# Reshaping a minibinder against a helix-turn-helix protein

The target is a helix-turn-helix domain-containing protein from Actinomycetes, possibly one domain of it: MSHARWKTLRERKLAEGYTEPDDVTETRREIRLSMALAKAVYDRRTELGLTQADLAERAGLTQAKISRIEGSDTVPTLPLLAKLADALDATLNIALDADDTRVNFTSHHTDAA

The starting design is a 71-residue helical minibinder: SEEEFLEFVDYAFDILFDLIREFPDASDDELVELFYEYVEDDPEMSKFYEERGSEIADRLLRRIIRRLRNR

Backbone model:
């Protein structure tokens, strides 16, 4: 099934009032959060031109830990997220809602610098 | 974009959820193969591979499979 067809069917099912079992919903939310965070870390690290080893050194973590985070294998604790934000020279923004997950790093540096 | 990425995550999640229910005895490797066969020729899937690479795509699929099996 193509992505476009899947999207149409999913939108129709949701409009008809479909709700999934709670354990499936919880699983989906965990996966979405871990994947969103993994993408945010990867995108910011590569934007800064850092290797995983470079980021690990800055954050006081192991390269293996960075690799697991970027591979979506784990969701870091809040203290760990603070270390990542500092090492990535950014503010970490997390918005969690029943139907929405957003994770991004915003630069402290402006283009005018 | 983040929105497009999470939409892909939902797409992969839904397909793998159905495959696990249809093939409860399949291995993780077999489920990944079935997923790629199921989405063969999909332009959005090809775009994802070009942006992220097949290694990252495999890790994402296997993460979803493990969480669905251990829920």
């Amino acid at each position: 099934m193509s992505h476009a067809r899947w999207k149409t069917l999913r939108e129709r099912k949701l409009a008809e009032g479909y709700t999934e079992p709670d354990d499936v919903t919880e699983t989906r939310r965990e996966i979405r959060l871990s994947m969103a965070l993994a993408k945010a870390v990867y995108d910011r690290r590569t934007e800064l031109g850092l290797t995983q080893a470079d980021l690990a050194e800055r954050a006081g973590l192991t390269q293996a830990k960075i690799s697991r985070i970027e591979g979506s294998d784990t969701v870091p604790t809040l203290p760990l997220l603070a270390k990542l934000a500092d090492a990535l020279d950014a503010t970490l923004n997390i918005a969690l809602d029943a139907d929405d997950t957003r994770v991004n790093f915003t630069s402290h540096h402006t283009d005018a610098a | 974009s983040e929105e497009e990425f999470l939409e892909f995550v939902d797409y992969a999640f839904d397909i793998l959820f159905d495959l696990i229910r249809e093939f409860p005895d399949a291995s993780d490797d077999e489920l990944v193969e079935l997923f790629y066969e199921y989405v063969e020729d999909d332009p959005e899937m090809s775009k994802f591979y070009e942006e992220r690479g097949s290694e990252i795509a495999d890790r994402l699929l296997r993460r979803i499979i493990r969480r669905l099996r251990n829920r």

The site includes the target's N-terminal segment (M1 to R10), the helical stretch from D23 to Y42, residues S67 to T74, and a strand at T101 to V103. The binder meets it mainly through helices 1 and 4.

All structures and outcomes here are computed rather than measured, with each change in binding reflecting how a predictive model rates the variant's interface. Every trial mutates the running best and is compared with it. Mutated positions belong to the binder, and their contact partners belong to the target.

## 1. Position 7

The first mutation is E to S at position 7, in helix 1, where the glutamate lies against target W6 and K7 and forms a salt bridge with K7.

The variant ranks about the same, and the starting design stays. Serine gives up those contacts and hydrogen-bonds to target H3. Either the salt bridge adds little or the new bond offsets its loss.

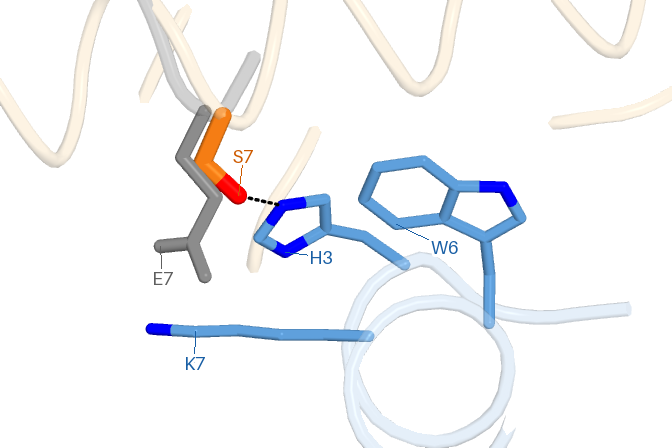
E to S at position 7 near target H3, W6 and K7, with the old side chain gray, the new one orange and target residues blue. Here and below, any dashes link polar atoms that lie close in one sampled model; the discussion ignores those that don't recur across predictions.

## 2. Positions 7, 11 and 63

E to S at position 7 returns, with Y to F at position 11 and R to A at position 63. Y11 touches target S2, H3 and W6 and hydrogen-bonds to the backbone of M1 and H3. R63, in helix 4, pairs with E30, touches M35 and bonds to the S72 backbone.

The modelled interface improves, making this the running best. F11 loses the hydrogen bonds but nestles among target M1, S2, H3 and W6, suggesting that the ring matters more than the hydroxyl. A63 touches S72, and binder R66 gains a salt bridge with target D73. Serine alone was neutral, so the gain probably involves position 11, position 63 or both.

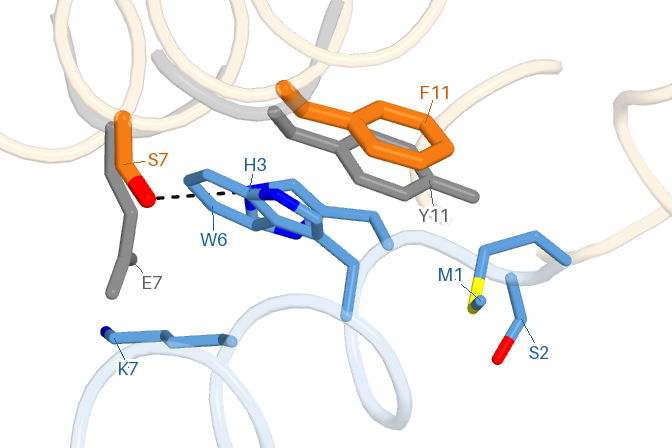
Y to F at position 11 and E to S at position 7, with target M1, S2, H3, W6 and K7.

## 3. Position 39

V to I at position 39 enlarges a helix 2 residue that only grazes target M1.

Predicted affinity is essentially unchanged, so valine stays. Isoleucine also just brushes M1, and its extra carbon apparently finds little to touch.

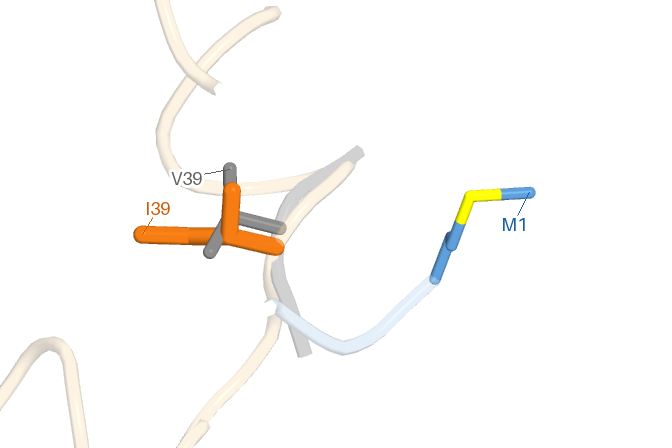
V to I at position 39, beside target M1.

## 4. Positions 7, 11 and 14

Helix 1 takes S to Y at position 7, F to S at position 11 and D to W at position 14. S7 bonds to target H3, and F11 sits among the N-terminal residues. D14 touches and hydrogen-bonds to W6 and forms salt bridges with R10 and R28.

These mutations are expected to reduce affinity greatly and are dropped. Y7 lies on target W6 and K7, S11 retains only W6, and W14 reaches R10, Y18, E20 and R28. The new packing probably cannot replace both a well-seated ring and a negative charge between arginines.

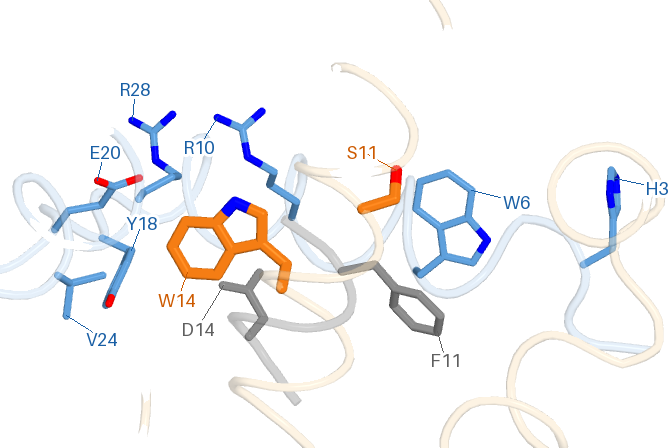
D to W at position 14 and F to S at position 11, with target W6, R10, Y18, E20 and R28.

## 5. Positions 52, 67 and 68

This trial combines R to M at position 52, R to E at position 67 and L to F at position 68. R52, in helix 3, pairs with target D43 but sits near positively charged K39. In helix 4, R67 pairs with E30, touches I31 and hydrogen-bonds to S34 and the S72 backbone, while L68 grazes T27.

The variant ranks lower and is set aside. M52 rests on target K39, and F68 finds no lasting partner. E67 still touches I31 but puts a negative charge beside E30, a plausible source of the decline.

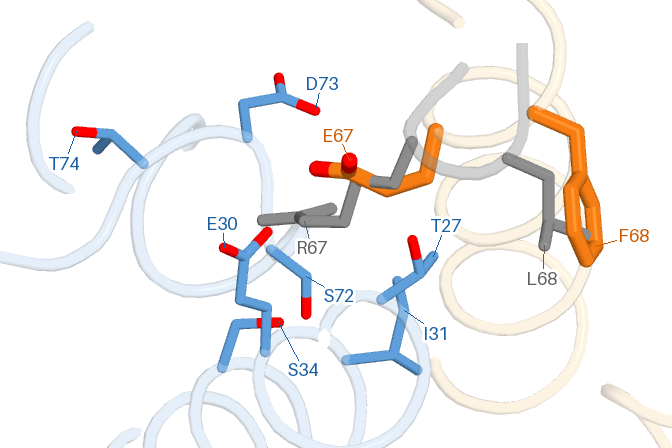
R to E at position 67 and L to F at position 68, with target T27, E30, I31, S34 and S72.

## 6. Positions 44, 67 and 71

Next come E to D at position 44, R to H at position 67 and R to Q at position 71. E44, in helix 3, touches and bonds to target H3. R67 holds its network around E30, and the terminal R71 pairs with D23 and touches T27.

The modelled interface deteriorates, so none is kept. D44 preserves the H3 contacts, H67 retains only I31, and Q71 bonds to T27 but loses D23. Removing positive charges that face acidic target residues is the likely cost.

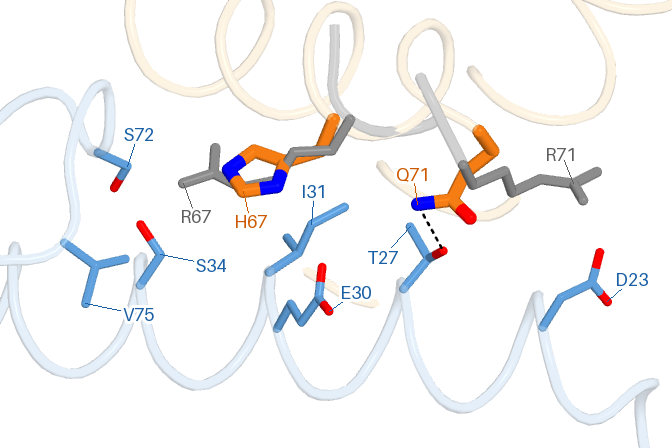
R to H at position 67 and R to Q at position 71, with target D23, T27, E30 and I31.

## 7. Positions 5, 38 and 68

The mutations are F to M at position 5, Y to A at position 38 and L to A at position 68. F5, in helix 1, lies across target M35 and K39. Y38, in helix 2, shares a backbone hydrogen bond with M1, and L68 grazes T27.

Affinity is expected to fall, and the running best stands. Each replacement keeps the same partners, so these contacts do not explain the result. Smaller side chains may fill the interface or support the binder's fold less well.

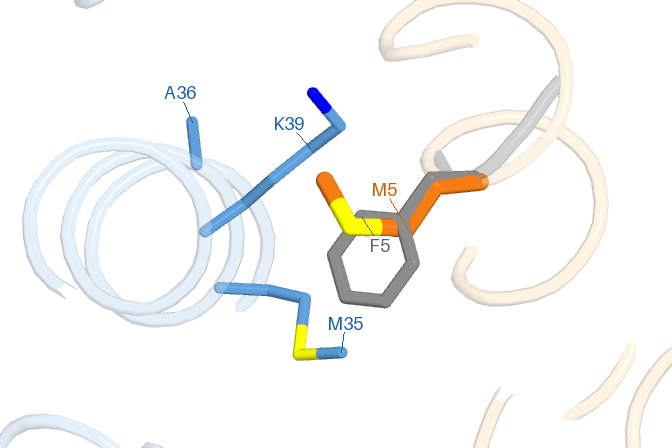
F to M at position 5, with target M35, A36 and K39.

## 8. Positions 10, 11 and 14

This trial makes D to S at position 10, F to M at position 11 and D to S at position 14. D10, in helix 1, touches target W6 and forms salt bridges with R28 and R32. F11 and D14 also touch W6, with D14 pairing with R10 and R28.

The variant ranks far lower and is discarded. The binder shifts on the target, and M11 has no stable contact. The serines hydrogen-bond around the arginines but, being neutral, cannot balance their charge. That and the missing ring probably loosen helix 1.

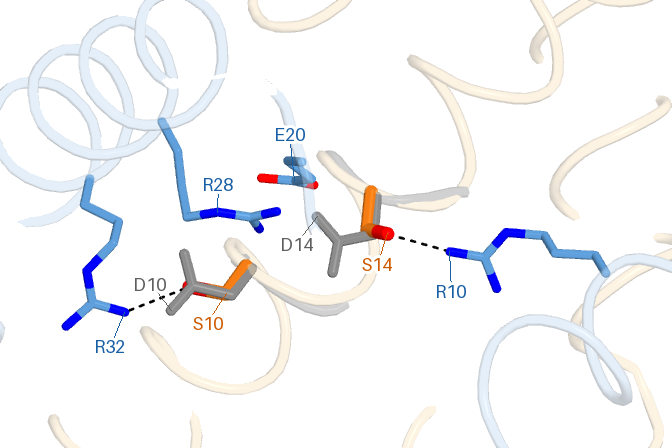
D to S at positions 10 and 14, with target R10, R28 and R32 and the old binder laid onto the new pose.

## 9. Positions 39, 52 and 68

Here V to G at position 39 accompanies R to L at position 52 and L to T at position 68. V39 and L68 skim target M1 and T27 respectively, while R52 pairs with D43 near K39.

The modelled interface deteriorates, and the mutations are left behind. G39 loses touch with the target, L52 just reaches Y42, and T68 skims I31. Binder F11 and Y38 lose contacts with target M1, perhaps because flexible glycine unsettles helix 2.

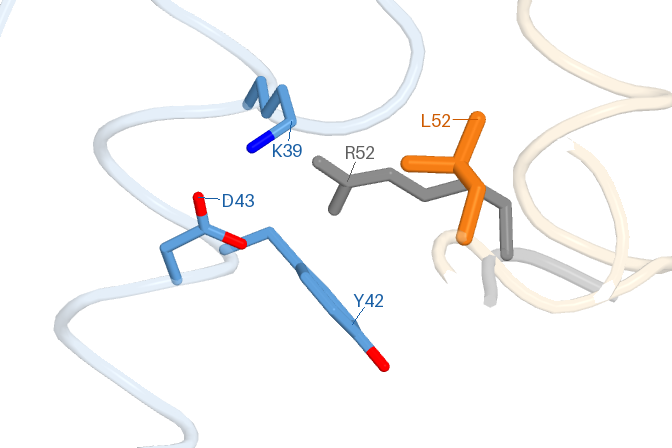
R to L at position 52, with target K39, Y42 and D43.

## 10. Positions 5, 17 and 60

The trial joins F to Y at position 5, F to E at position 17 and L to I at position 60. F5 covers target M35 and K39. F17, in helix 1, rests on V24, and L60, in helix 4, on M35 and G71.

Predicted affinity drops, so the running best is retained. Y5 adds a hydrogen bond to the M35 backbone, but E17 sets a charge against nonpolar V24, and I60 loses G71. Either change could outweigh the new bond.

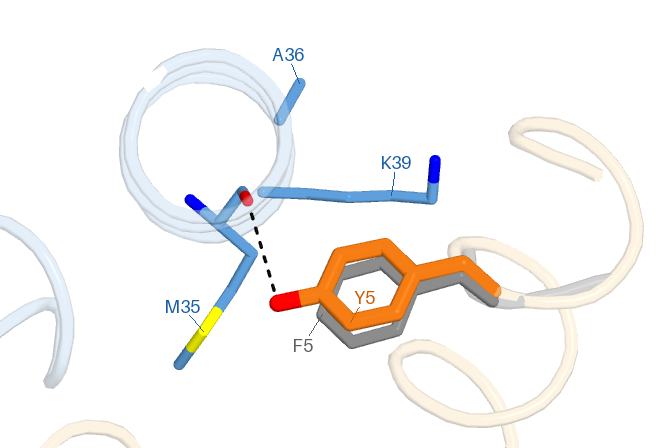
F to Y at position 5, with target M35, A36 and K39.

## 11. Position 10

D to P at position 10 replaces the aspartate that touches target W6 and pairs with R28 and R32.

The mutation is expected to reduce affinity sharply and is not kept. The binder can no longer be placed with confidence. Proline removes the charge and cannot donate a backbone hydrogen bond, so it may also distort helix 1.

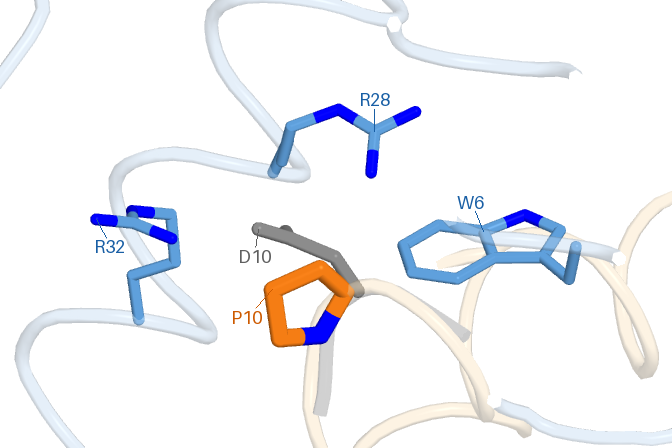
D to P at position 10, laid onto the earlier pose, with target W6, R28 and R32.

## 12. Positions 10, 44 and 68

D to Y at position 10 comes with E to M at position 44 and L to N at position 68. D10 pairs with target R28 and R32, E44 bonds to H3, and L68 grazes T27.

Ranking far lower, the variant is dropped. Its placement is too uncertain for contacts to be read. A bulky, neutral ring facing the arginines is the main suspect, although the other mutations may contribute.

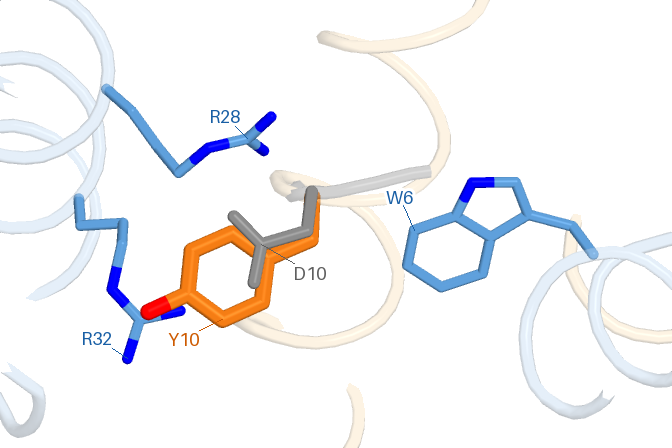
D to Y at position 10, laid onto the earlier pose, with target W6, R28 and R32.

## 13. Position 8

F to L at position 8 changes a helix 1 residue that leans on target H3.

The mutation is expected to enhance affinity and joins the running best. Leucine still touches H3, binder D42 now packs against it too, and binder L6 regains target T101, while binder E44 loses its hydrogen bond to H3. A smaller side chain may let H3 settle more comfortably, though the contacts give no clear explanation.

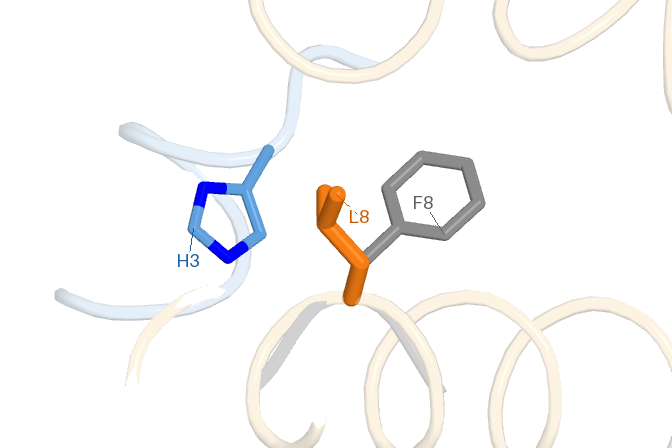
F to L at position 8, beside target H3.

## 14. Positions 5, 39 and 60

The mutations are F to W at position 5, V to T at position 39 and L to Y at position 60. F5 lies on target M35 and K39, V39 skims M1, and L60 touches M35 and G71.

The modelled interface improves, and all three are carried forward. W5 keeps its packing and hydrogen-bonds to the M35 backbone. Y60 spreads over target M35, A38, G71 and S72 and bonds to the E70 backbone, while T39 remains marginal. Larger rings with hydrogen-bond donors seem to suit this patch, but no mutation is isolated, and Y5 made a similar bond in a variant that ranked lower.

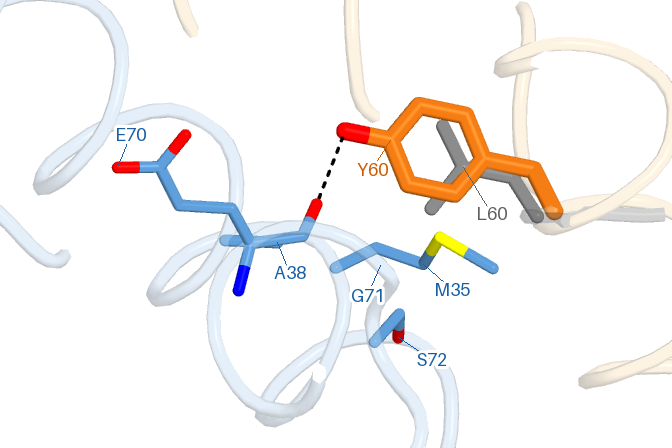
L to Y at position 60, with target M35, A38, E70, G71 and S72.

## 15. Positions 13, 42 and 71

This trial makes F to M at position 13, D to E at position 42 and R to K at position 71. F13, in helix 1, fits among target V24, T27, R28 and I31. D42, in a loop, touches S2 and H3 and bonds to the H3 backbone. R71 pairs with D23.

Predicted affinity falls steeply, and the variant is abandoned. M13 touches target R28, I31 and R32 but leaves V24 and T27. E42 keeps only packing on H3, and K71 trades D23 for T27. These substitutions look conservative, yet side-chain shape and reach appear to matter.

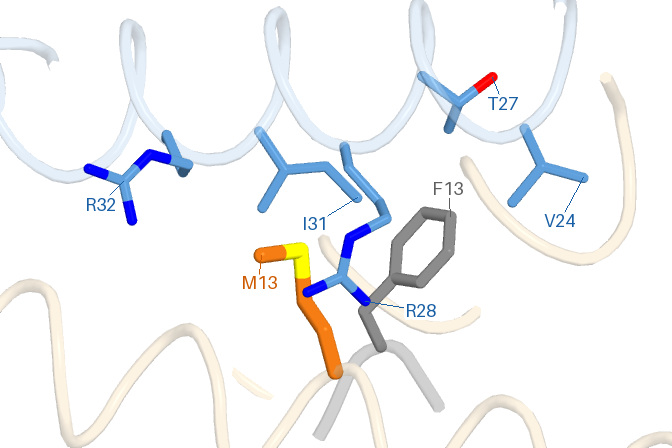
F to M at position 13, with target V24, T27, R28, I31 and R32.

## 16. Positions 13, 68 and 71

F to V at position 13 is combined with L to I at position 68 and R to L at position 71. F13 spans target V24, T27, R28 and I31, L68 grazes T27, and R71 pairs with D23.

The modelled interface deteriorates severely, so nothing is adopted. V13 reaches only I31, I68 still skims T27, and L71 touches D23 without a salt bridge. The missing ring is a likely cause, but both trials at position 13 also remove R71.

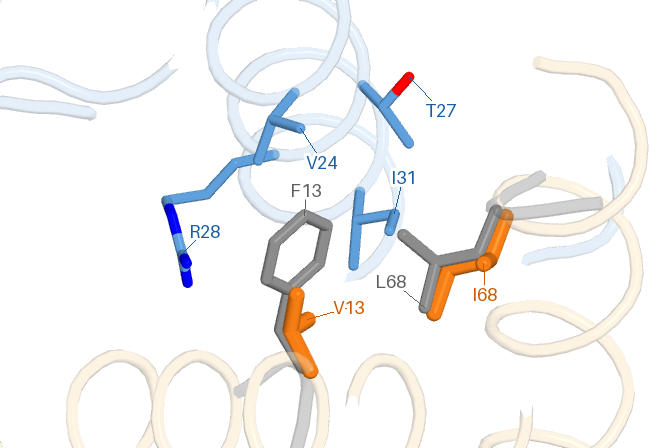
F to V at position 13 and L to I at position 68, with target V24, T27, R28 and I31.

## 17. Position 10

D to Q at position 10 puts a neutral amide where aspartate touches target W6 and R32 and pairs with R28 and R32.

The variant ranks far lower, and aspartate stays. Glutamine touches all these residues and hydrogen-bonds to R28, but the salt bridges disappear. Since it is polar and suits a helix, this lone mutation points to the negative charge as important, in line with the serine, proline and tyrosine variants.

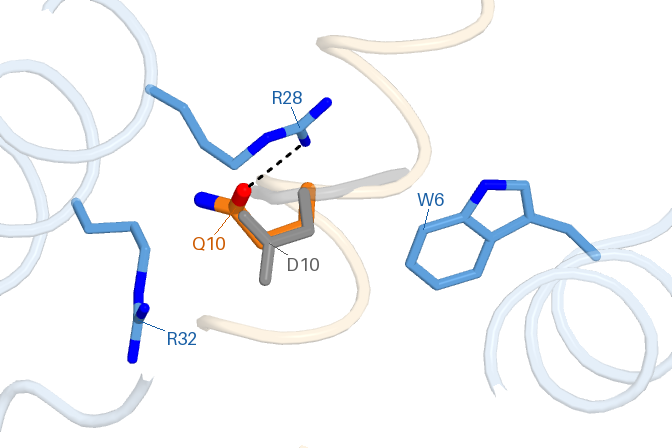
D to Q at position 10, with target W6, R28 and R32.

## 18. Positions 2, 38 and 66

The mutations are E to L at position 2, Y to W at position 38 and R to M at position 66. E2, in helix 1, touches target R102 and V103 and bonds to the V103 backbone. Y38 touches M1 and shares a backbone bond with it. R66, in helix 4, bonds to the D73 backbone.

They are expected to reduce affinity and are not retained. L2 adds target A36 but loses its hydrogen bond, W38 keeps only the backbone bond, and M66 hardly reaches D73. Nonpolar replacements probably leave target backbone groups without partners.

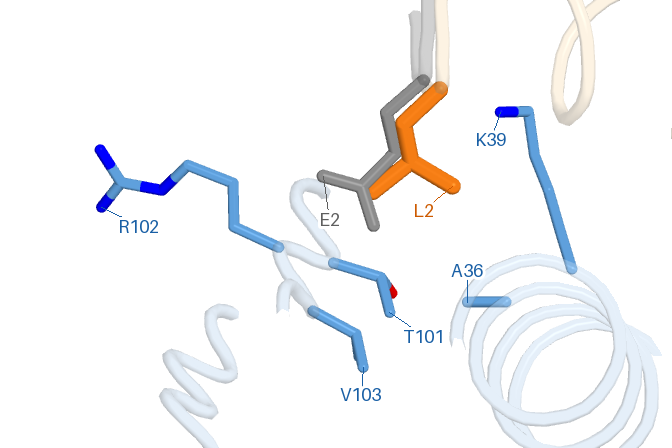
E to L at position 2, with target A36, R102 and V103.

## What this target wants from a binder

The overall best is the design from trial 14, which ranks far higher than the start and has a confidently predicted interface. It carries W5, S7, L8, F11, T39, Y60 and A63: SEEEWLSLVDFAFDILFDLIREFPDASDDELVELFYEYTEDDPEMSKFYEERGSEIADRYLRAIIRRLRNR

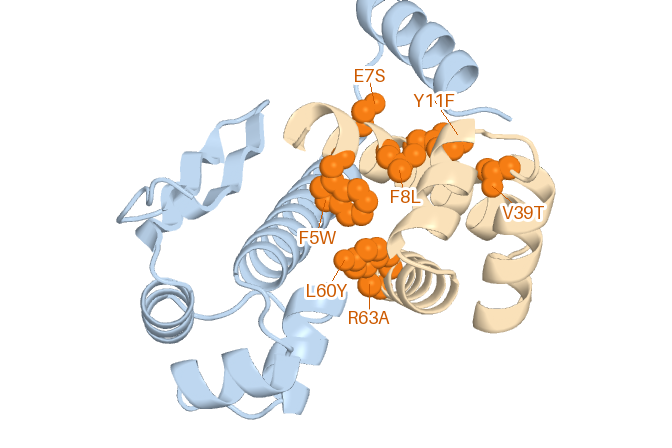
The final complex, with the target pale blue, the binder pale orange and side chains that differ from the start as orange spheres.

The predictions favor an acidic and aromatic face on binder helix 1. D10 and D14 complement target R10, R28 and R32, with the clearest evidence for D10. F11 packs among the target's N-terminal residues, with L8 preferred to phenylalanine beside H3. F13 and F17 cover the patch around target V24.

Around target M35, the predictions favor binder W5 and Y60 together, large rings that also bond to the backbone. They favor keeping binder R67 and R71 opposite target E30 and D23, and E2 and R66 as backbone partners, although these were only changed in combination. Position 7 tolerates serine, and position 39 accepts isoleucine or threonine.

The changes to avoid, by these predictions, are neutralizing the aspartates, placing proline in helix 1, removing the rings at positions 11 and 13, and setting a negative charge at position 67 beside target E30.